Scientist: The target is small ribosomal subunit protein uS2 from Actinomycetota: MSVVTIKQLLEAGVHFGHRTQRWNPKMKPYIFGDRNGIHIIDLRQSLEKANEAAEFVKKEVAAGGTVMFVGTKKQVAGAIAEAAERASMPYVNYRWLGGMLTNFTTIQKRIFYMRELDRMQETGEFSGRPKKERLKLSREYDKLQRNLGGVADLKSIPNCLFIIDINVEATAVKEANRLGIPVIAVVDSNCDPTGVDIVIPGNDDAVRSAQLLAGVIAQAAIDGKQLVGKSDLEQMTEKDASSEPSDDAVVEA

The starting minibinder is: QSGFTDEEEDRLFIENYPEIWKLLDEVLEEYSKGRFIDEMSEEEKQELYKKQWERAIEFMEELRQ

Backbone model:
Amino acid sequence: MSVVTIKQLLEAGVHFGHRTQRWNPKMKPYIFGDRNGIHIIDLRQSLEKANEAAEFVKKEVAAGGTVMFVGTKKQVAGAIAEAAERASMPYVNYRWLGGMLTNFTTIQKRIFYMRELDRMQETGEFSGRPKKERLKLSREYDKLQRNLGGVADLKSIPNCLFIIDINVEATAVKEANRLGIPVIAVVDSNCDPTGVDIVIPGNDDAVRSAQLLAGVIAQAAIDGKQLVGKSDLEQMTEKDASSEPSDDAVVEA
Amino acid sequence: QSGFTDEEEDRLFIENYPEIWKLLDEVLEEYSKGRFIDEMSEEEKQELYKKQWERAIEFMEELRQ
């Protein structure tokens, strides 16, 4: 069963790439053609790769792994946070800090400090400090929260990344590659797919494209979480039974 | 709503994409009015995509005959 339909991909505008003079030749296998100087991404490839990506994510999460959602471009940041929060997965949607993965020990210290500032605000410890110090700490907290709020609960290096717009997120790709962390990415016609383990060819500028594709990955993570701690055989048995899941679960108001 | 399942729609789309794209391109030409797609408003793009899908379904219905 496909995790997304051609209708959904087309209606989200996944197939409209960038202007042809800005294309990356390594994306040629994923391009169907061009129209008025815009590359047309092959939705058949988008469908196949989205299915491949979803299956990979489901499997990684079923094994207890985490997927970090990455997308800081304004058009995709909201979709990244929404999808990751729904799946209870970490995300970076404001700014990728250099060393987020390759210097994770330092990032953990900054996360701890952010949590200490949050606790101090909740307990009123700021109120006993000079005004200048309170403003400094408040600004520092706000900066940490914007950068690291999405990874506040991250205890270890994620098992894979999902990235939208690998040109914007080039540092994240390089760090993941250095550490051998698999990269799944939505890759537009103007991007170099080198370093991406599962390329989902698609529009990386459109809000609806980001929402759809991040949503596919989020759902795969949700499905994988329901399988955590079960053997491969148990997972196969439950998958076969759930191929007809009646969602008769009563939703309590 | 078409009389096709999602799987049938995907299969027919995949099998006939070159022909279907020509039809989608005709709709694009009508709605773009000589502009690049990135020069169209989000409302225009949404209407474009809706019409493109409707045209694809029309083609698939013709194949059923």

Colleague: Every structure and outcome here is a prediction, and none comes from a binding measurement.

Scientist: What does I14W+E39Q do? The binder's I14 rests against target R44, and its E39 forms a salt bridge with target R19.

Colleague: It brings a large predicted loss. W14 spreads over target I6, L43 and R44, while binder Y17 loses R44 and Q39 only grazes R19. Crowding by tryptophan or the missing charge pair could be responsible.

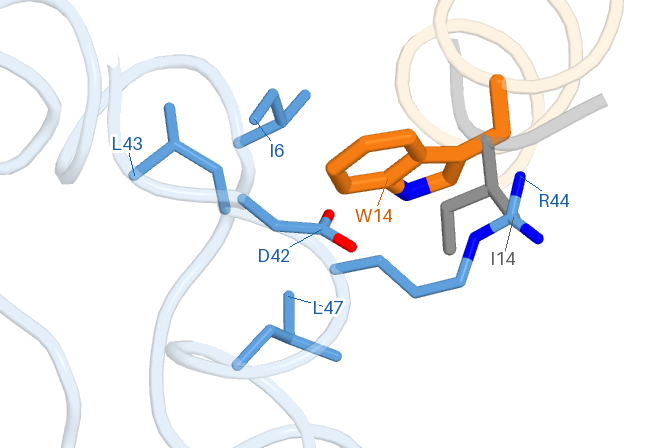
I14W beside target I6, L43 and R44, with the old side chain gray, the new one orange and target residues blue. Here and below, any dashes link polar atoms that lie close in one sampled model; the description keeps to bonds found in a majority of the models.

Scientist: And D6E, where the binder's aspartate lies against target T5?

Colleague: Predicted binding is essentially unchanged. Glutamate keeps the charge and the T5 contact, so the extra length seems immaterial. The starting design stays.

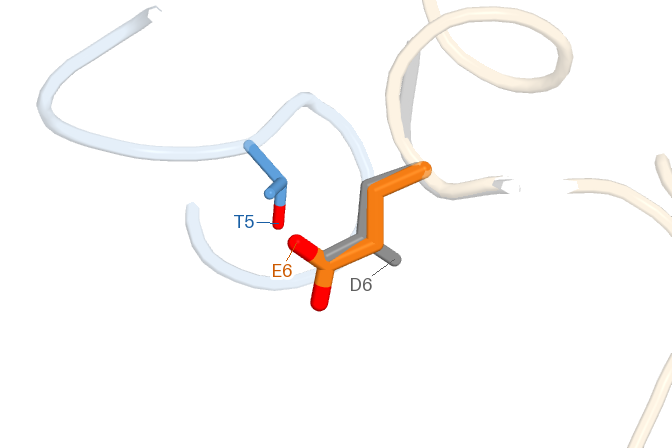
D6E next to target T5.

Scientist: What about F13V+Q52I? Binder F13 contacts target I6, and Q52 brushes target L10 and H15.

Colleague: That variant ranks lower. V13 still meets I6, and I52 only skims L10. Valine may cover this hydrophobic patch less well, though losing the polar glutamine could also matter.

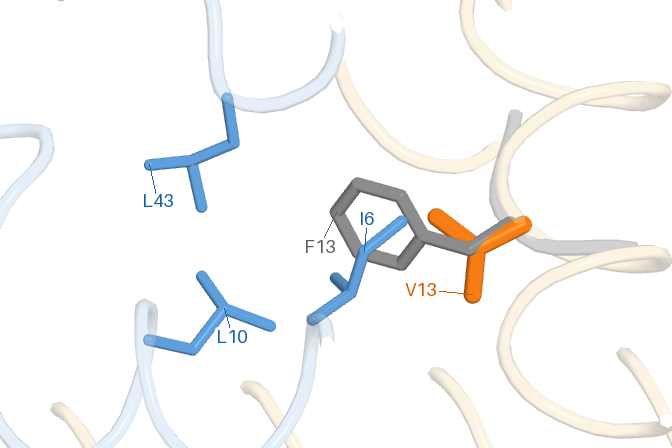
F13V near target I6, L10 and L43.

Scientist: How does D6E+Y49N fare? Binder D6 touches target T5, and Y49 lies across target E11, G13 and F16.

Colleague: It gives a large predicted gain and becomes the best design so far, so both substitutions carry forward. N49 keeps E11 and F16 and hydrogen-bonds to target R208. Binder L48 now meets F16, and Q52 bonds to target H15. Since D6E alone is neutral, Y49N is the likely cause, perhaps because a small polar residue lets the second helix settle better.

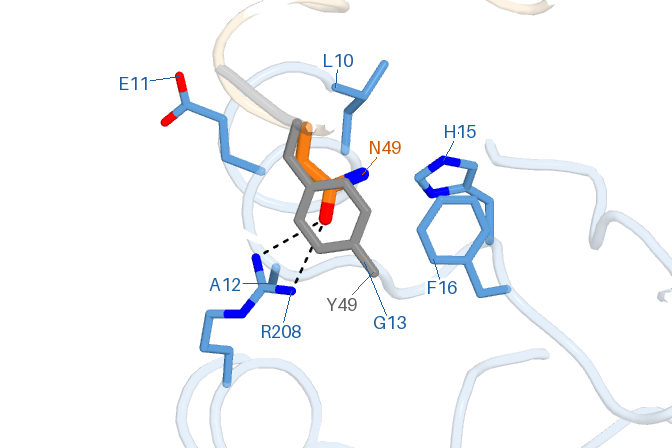
Y49N among target E11, G13, F16 and R208.

Scientist: What if the binder's I14, against target R44, changes by itself, as I14M?

Colleague: Predicted binding is sharply reduced. Methionine still touches R44, so the contacts don't explain it. With both replacements in losing variants, I suspect this site suits isoleucine's compact, branched shape.

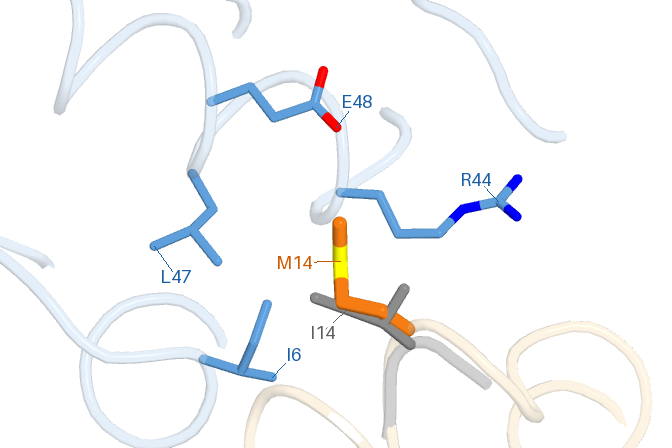
I14M with target I6, R44 and L47.

Scientist: What of E29H? Binder E29 has a salt bridge with the target's R35.

Colleague: It ranks about level and isn't kept. H29 makes no lasting target contact, so that bridge looks dispensable, possibly because binder D25 also pairs with this arginine.

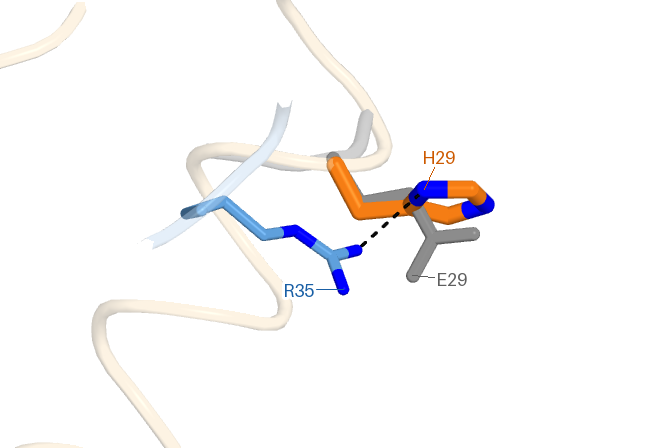
E29H beside target R35.

Scientist: And E29P+K45M? Binder E29 pairs with target R35, while K45 just grazes target R208.

Colleague: This one is inferior by the score. P29 has no steady target contact, M45 leans on target F16, and binder N49 loses its bond to R208. The bridge is expendable in E29H, so proline disturbing the first helix, or the methionine, is a likelier cause.

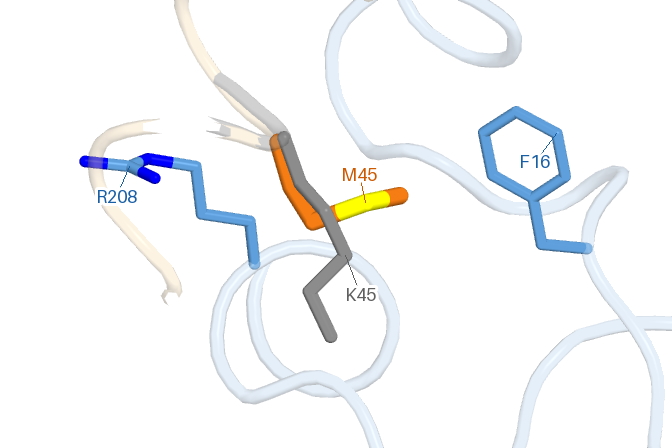
K45M with target F16 and R208.

Scientist: What happens with Y17H+L24W? Binder Y17 rests on target F32 and R44, and L24 lightly contacts target L10.

Colleague: It ranks far lower, and the complex can't be modelled reliably, so there are no new contacts to trust. Histidine may cover too little, or tryptophan may be too bulky; the pair can't tell us which.

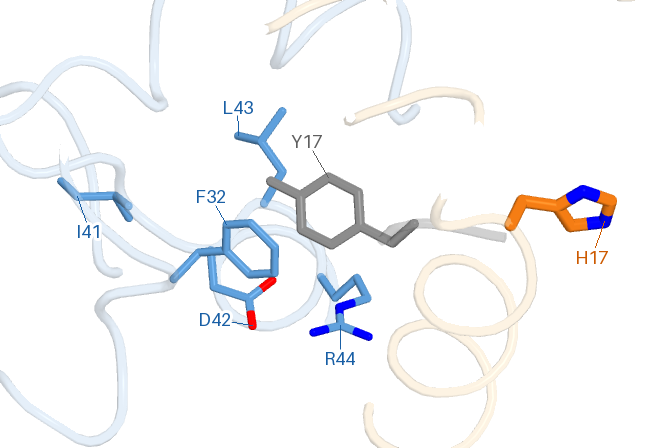
Y17H laid onto the earlier design's pose, near target F32, D42 and R44.

Scientist: How about I37V+L48M? Both binder residues touch target F16, and I37 also meets target I38.

Colleague: They are predicted to diminish binding. Their own contacts persist, but binder W21 loses target H15 and N49 loses its R208 bond. Small changes of shape around F16 may shift the fit elsewhere.

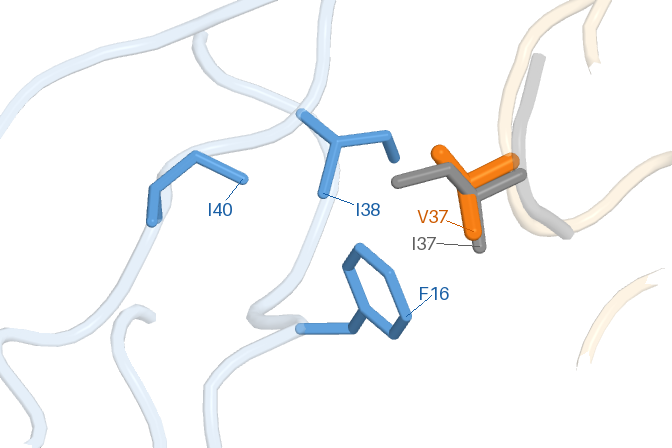
I37V beside target F16, I38 and I40.

Scientist: What does Y17R+D25N do? Binder Y17 lies on target F32 and R44, and D25 forms a salt bridge with target R35.

Colleague: There is no appreciable predicted change, and the best design so far stands. R17 keeps both contacts and pairs with target D42, though it sits near the like-charged R44. N25 touches R35 without a bridge, and binder N49's bond to R208 disappears. The gains and losses may cancel.

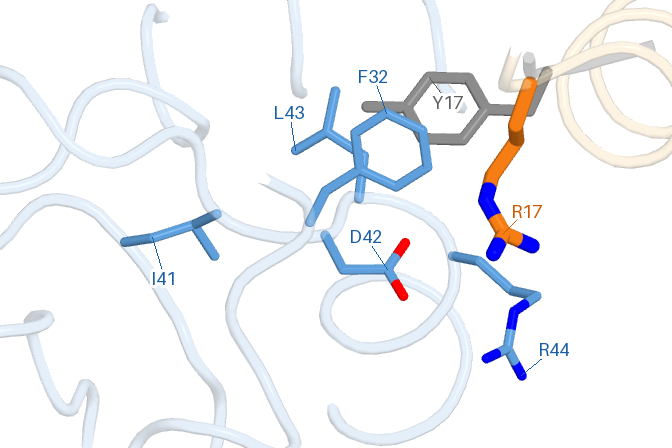
Y17R with target F32, D42 and R44.

Scientist: And W21I+D38N? The binder's W21 sits against target H15, F32 and I40, and its D38 pairs with target R19.

Colleague: The predicted loss is large, and no dependable binding arrangement emerges. Isoleucine probably can't span what the broad tryptophan ring covers, and asparagine can't form the salt bridge. Either might be decisive.

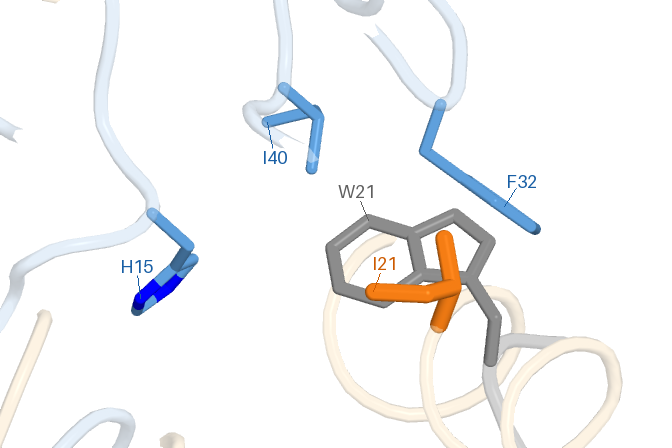
W21I near target H15, F32 and I40.

Scientist: What about L48W, at the binder leucine that contacts target F16?

Colleague: It is far inferior by the score. Despite its size, W48 hardly reaches F16, and binder N49 loses its R208 bond. The large ring probably doesn't fit where leucine does.

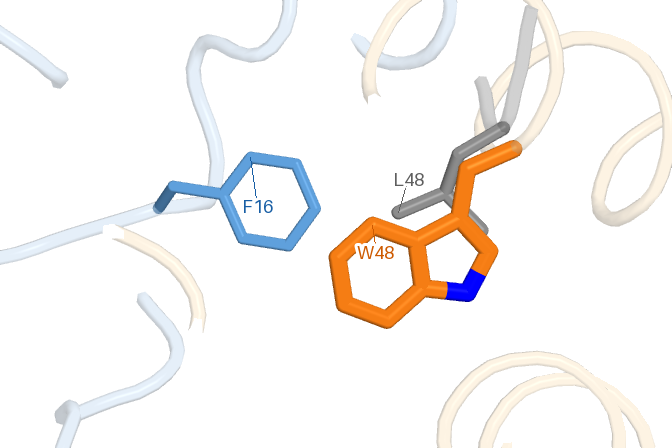
L48W beside target F16.

Scientist: How does F36S+Q46R do? Binder F36 covers target R19, N36, G37 and I38, and Q46 touches target R208.

Colleague: Predicted binding is greatly reduced. S36 trades that coverage for a hydrogen bond to the backbone of target N36, and R46 puts positive charge beside R208. Lost packing and repulsion are both plausible causes.

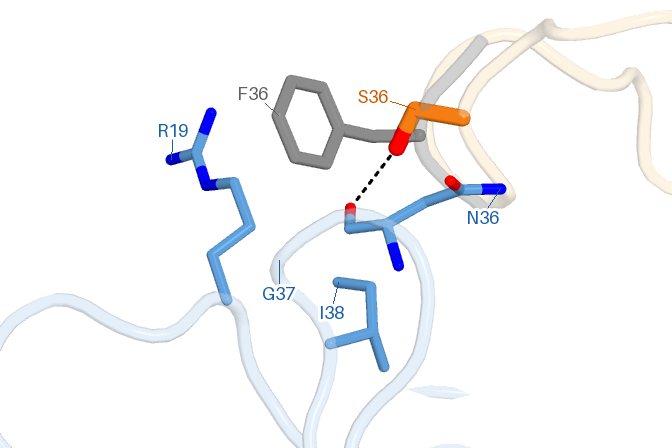
F36S with target R19, N36, G37 and I38.

Scientist: And L48N+W53R? Binder L48 meets target F16, and W53 lies on target I6 and K7.

Colleague: The variant ranks much lower. N48 scarcely contacts F16. R53 gains a salt bridge with target E11, but leaves I6 and sits close to the positive K7. The new charge pair apparently can't make up for what the two hydrophobic side chains provide.

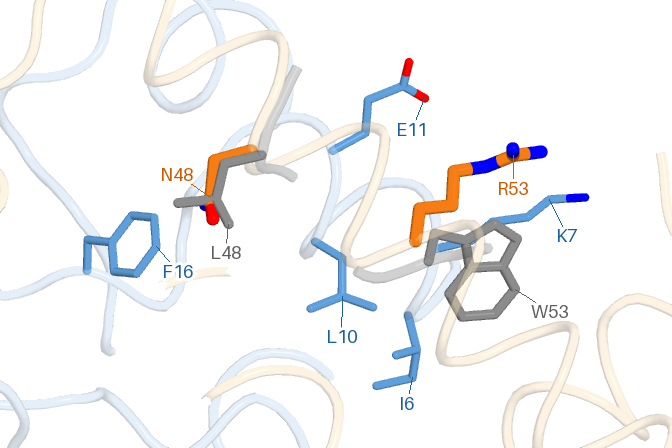
W53R and L48N with target I6, K7, E11 and F16.

Scientist: What of S32N+R35S? The binder's S32 and R35 each just brush target N36.

Colleague: That is a predicted loss. N32 remains marginal, the backbone of S35 hydrogen-bonds to N36, and binder F36 loses target G37. The contacts explain little, though the binder's loop may shift.

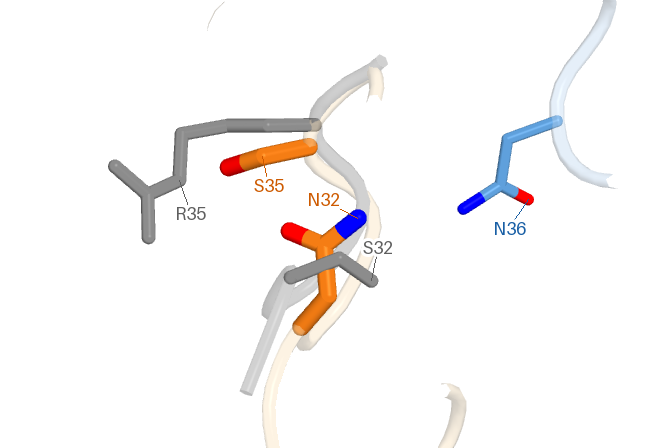
R35S and S32N beside target N36.

Scientist: What does P18D do? That binder proline, in the first helix, has no consistent contact with the target.

Colleague: It ranks higher and is kept. D18 only grazes target F32, but binder I14 gains target I6, Y17 hydrogen-bonds to the backbone of target L43, and L24 settles on target L10. Binder L48 and Q52 lose their F16 contact and H15 bond. Removing proline may let the helix seat better.

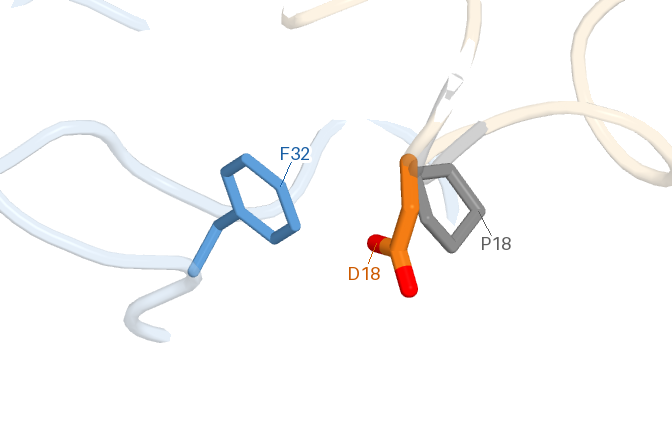
P18D near target F32.

Scientist: Which design is best overall?

Colleague: The one with D6E+P18D+Y49N, which ranks far above the start and has a confidently predicted interface: QSGFTEEEEDRLFIENYDEIWKLLDEVLEEYSKGRFIDEMSEEEKQELNKKQWERAIEFMEELRQ

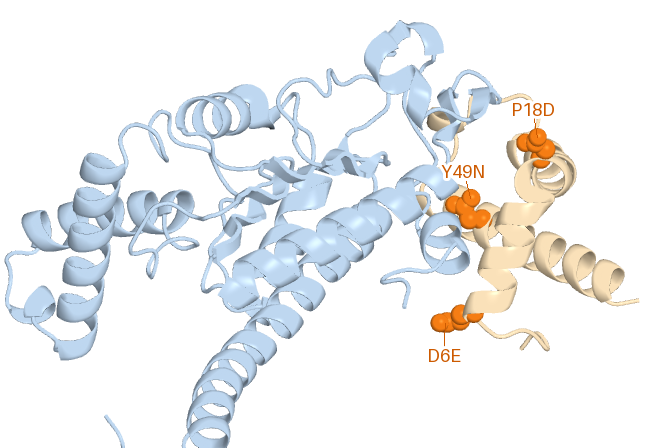
The final complex, with the target pale blue, the binder pale orange and side chains that differ from the start as orange spheres.

Scientist: So what does this target want from a binder?

Colleague: The predictions favor well-fitted hydrophobic side chains. Binder F13, I14 and W53 gather around target I6, Y17 and W21 cover target F32, and F36 and I37 lie along the target's N36 loop, with I37 reaching F16. Isoleucine at 14 has direct support, whereas evidence for the others comes from paired substitutions, and 17 tolerates arginine alongside D25N.

Acidic residues at binder 25, 38, 39 and 42 complement target R35, R19 and R208, although not every salt bridge matters. The predicted gains come with a small polar asparagine at 49 and aspartate in place of proline at 18, while 6 accepts either acid.

The predictions argue against methionine at 14 and tryptophan at 48. Less certainly, they disfavor shrinking the aromatics at 13, 21 and 36, putting proline in the first helix, and bringing arginine up against target K7 or R208.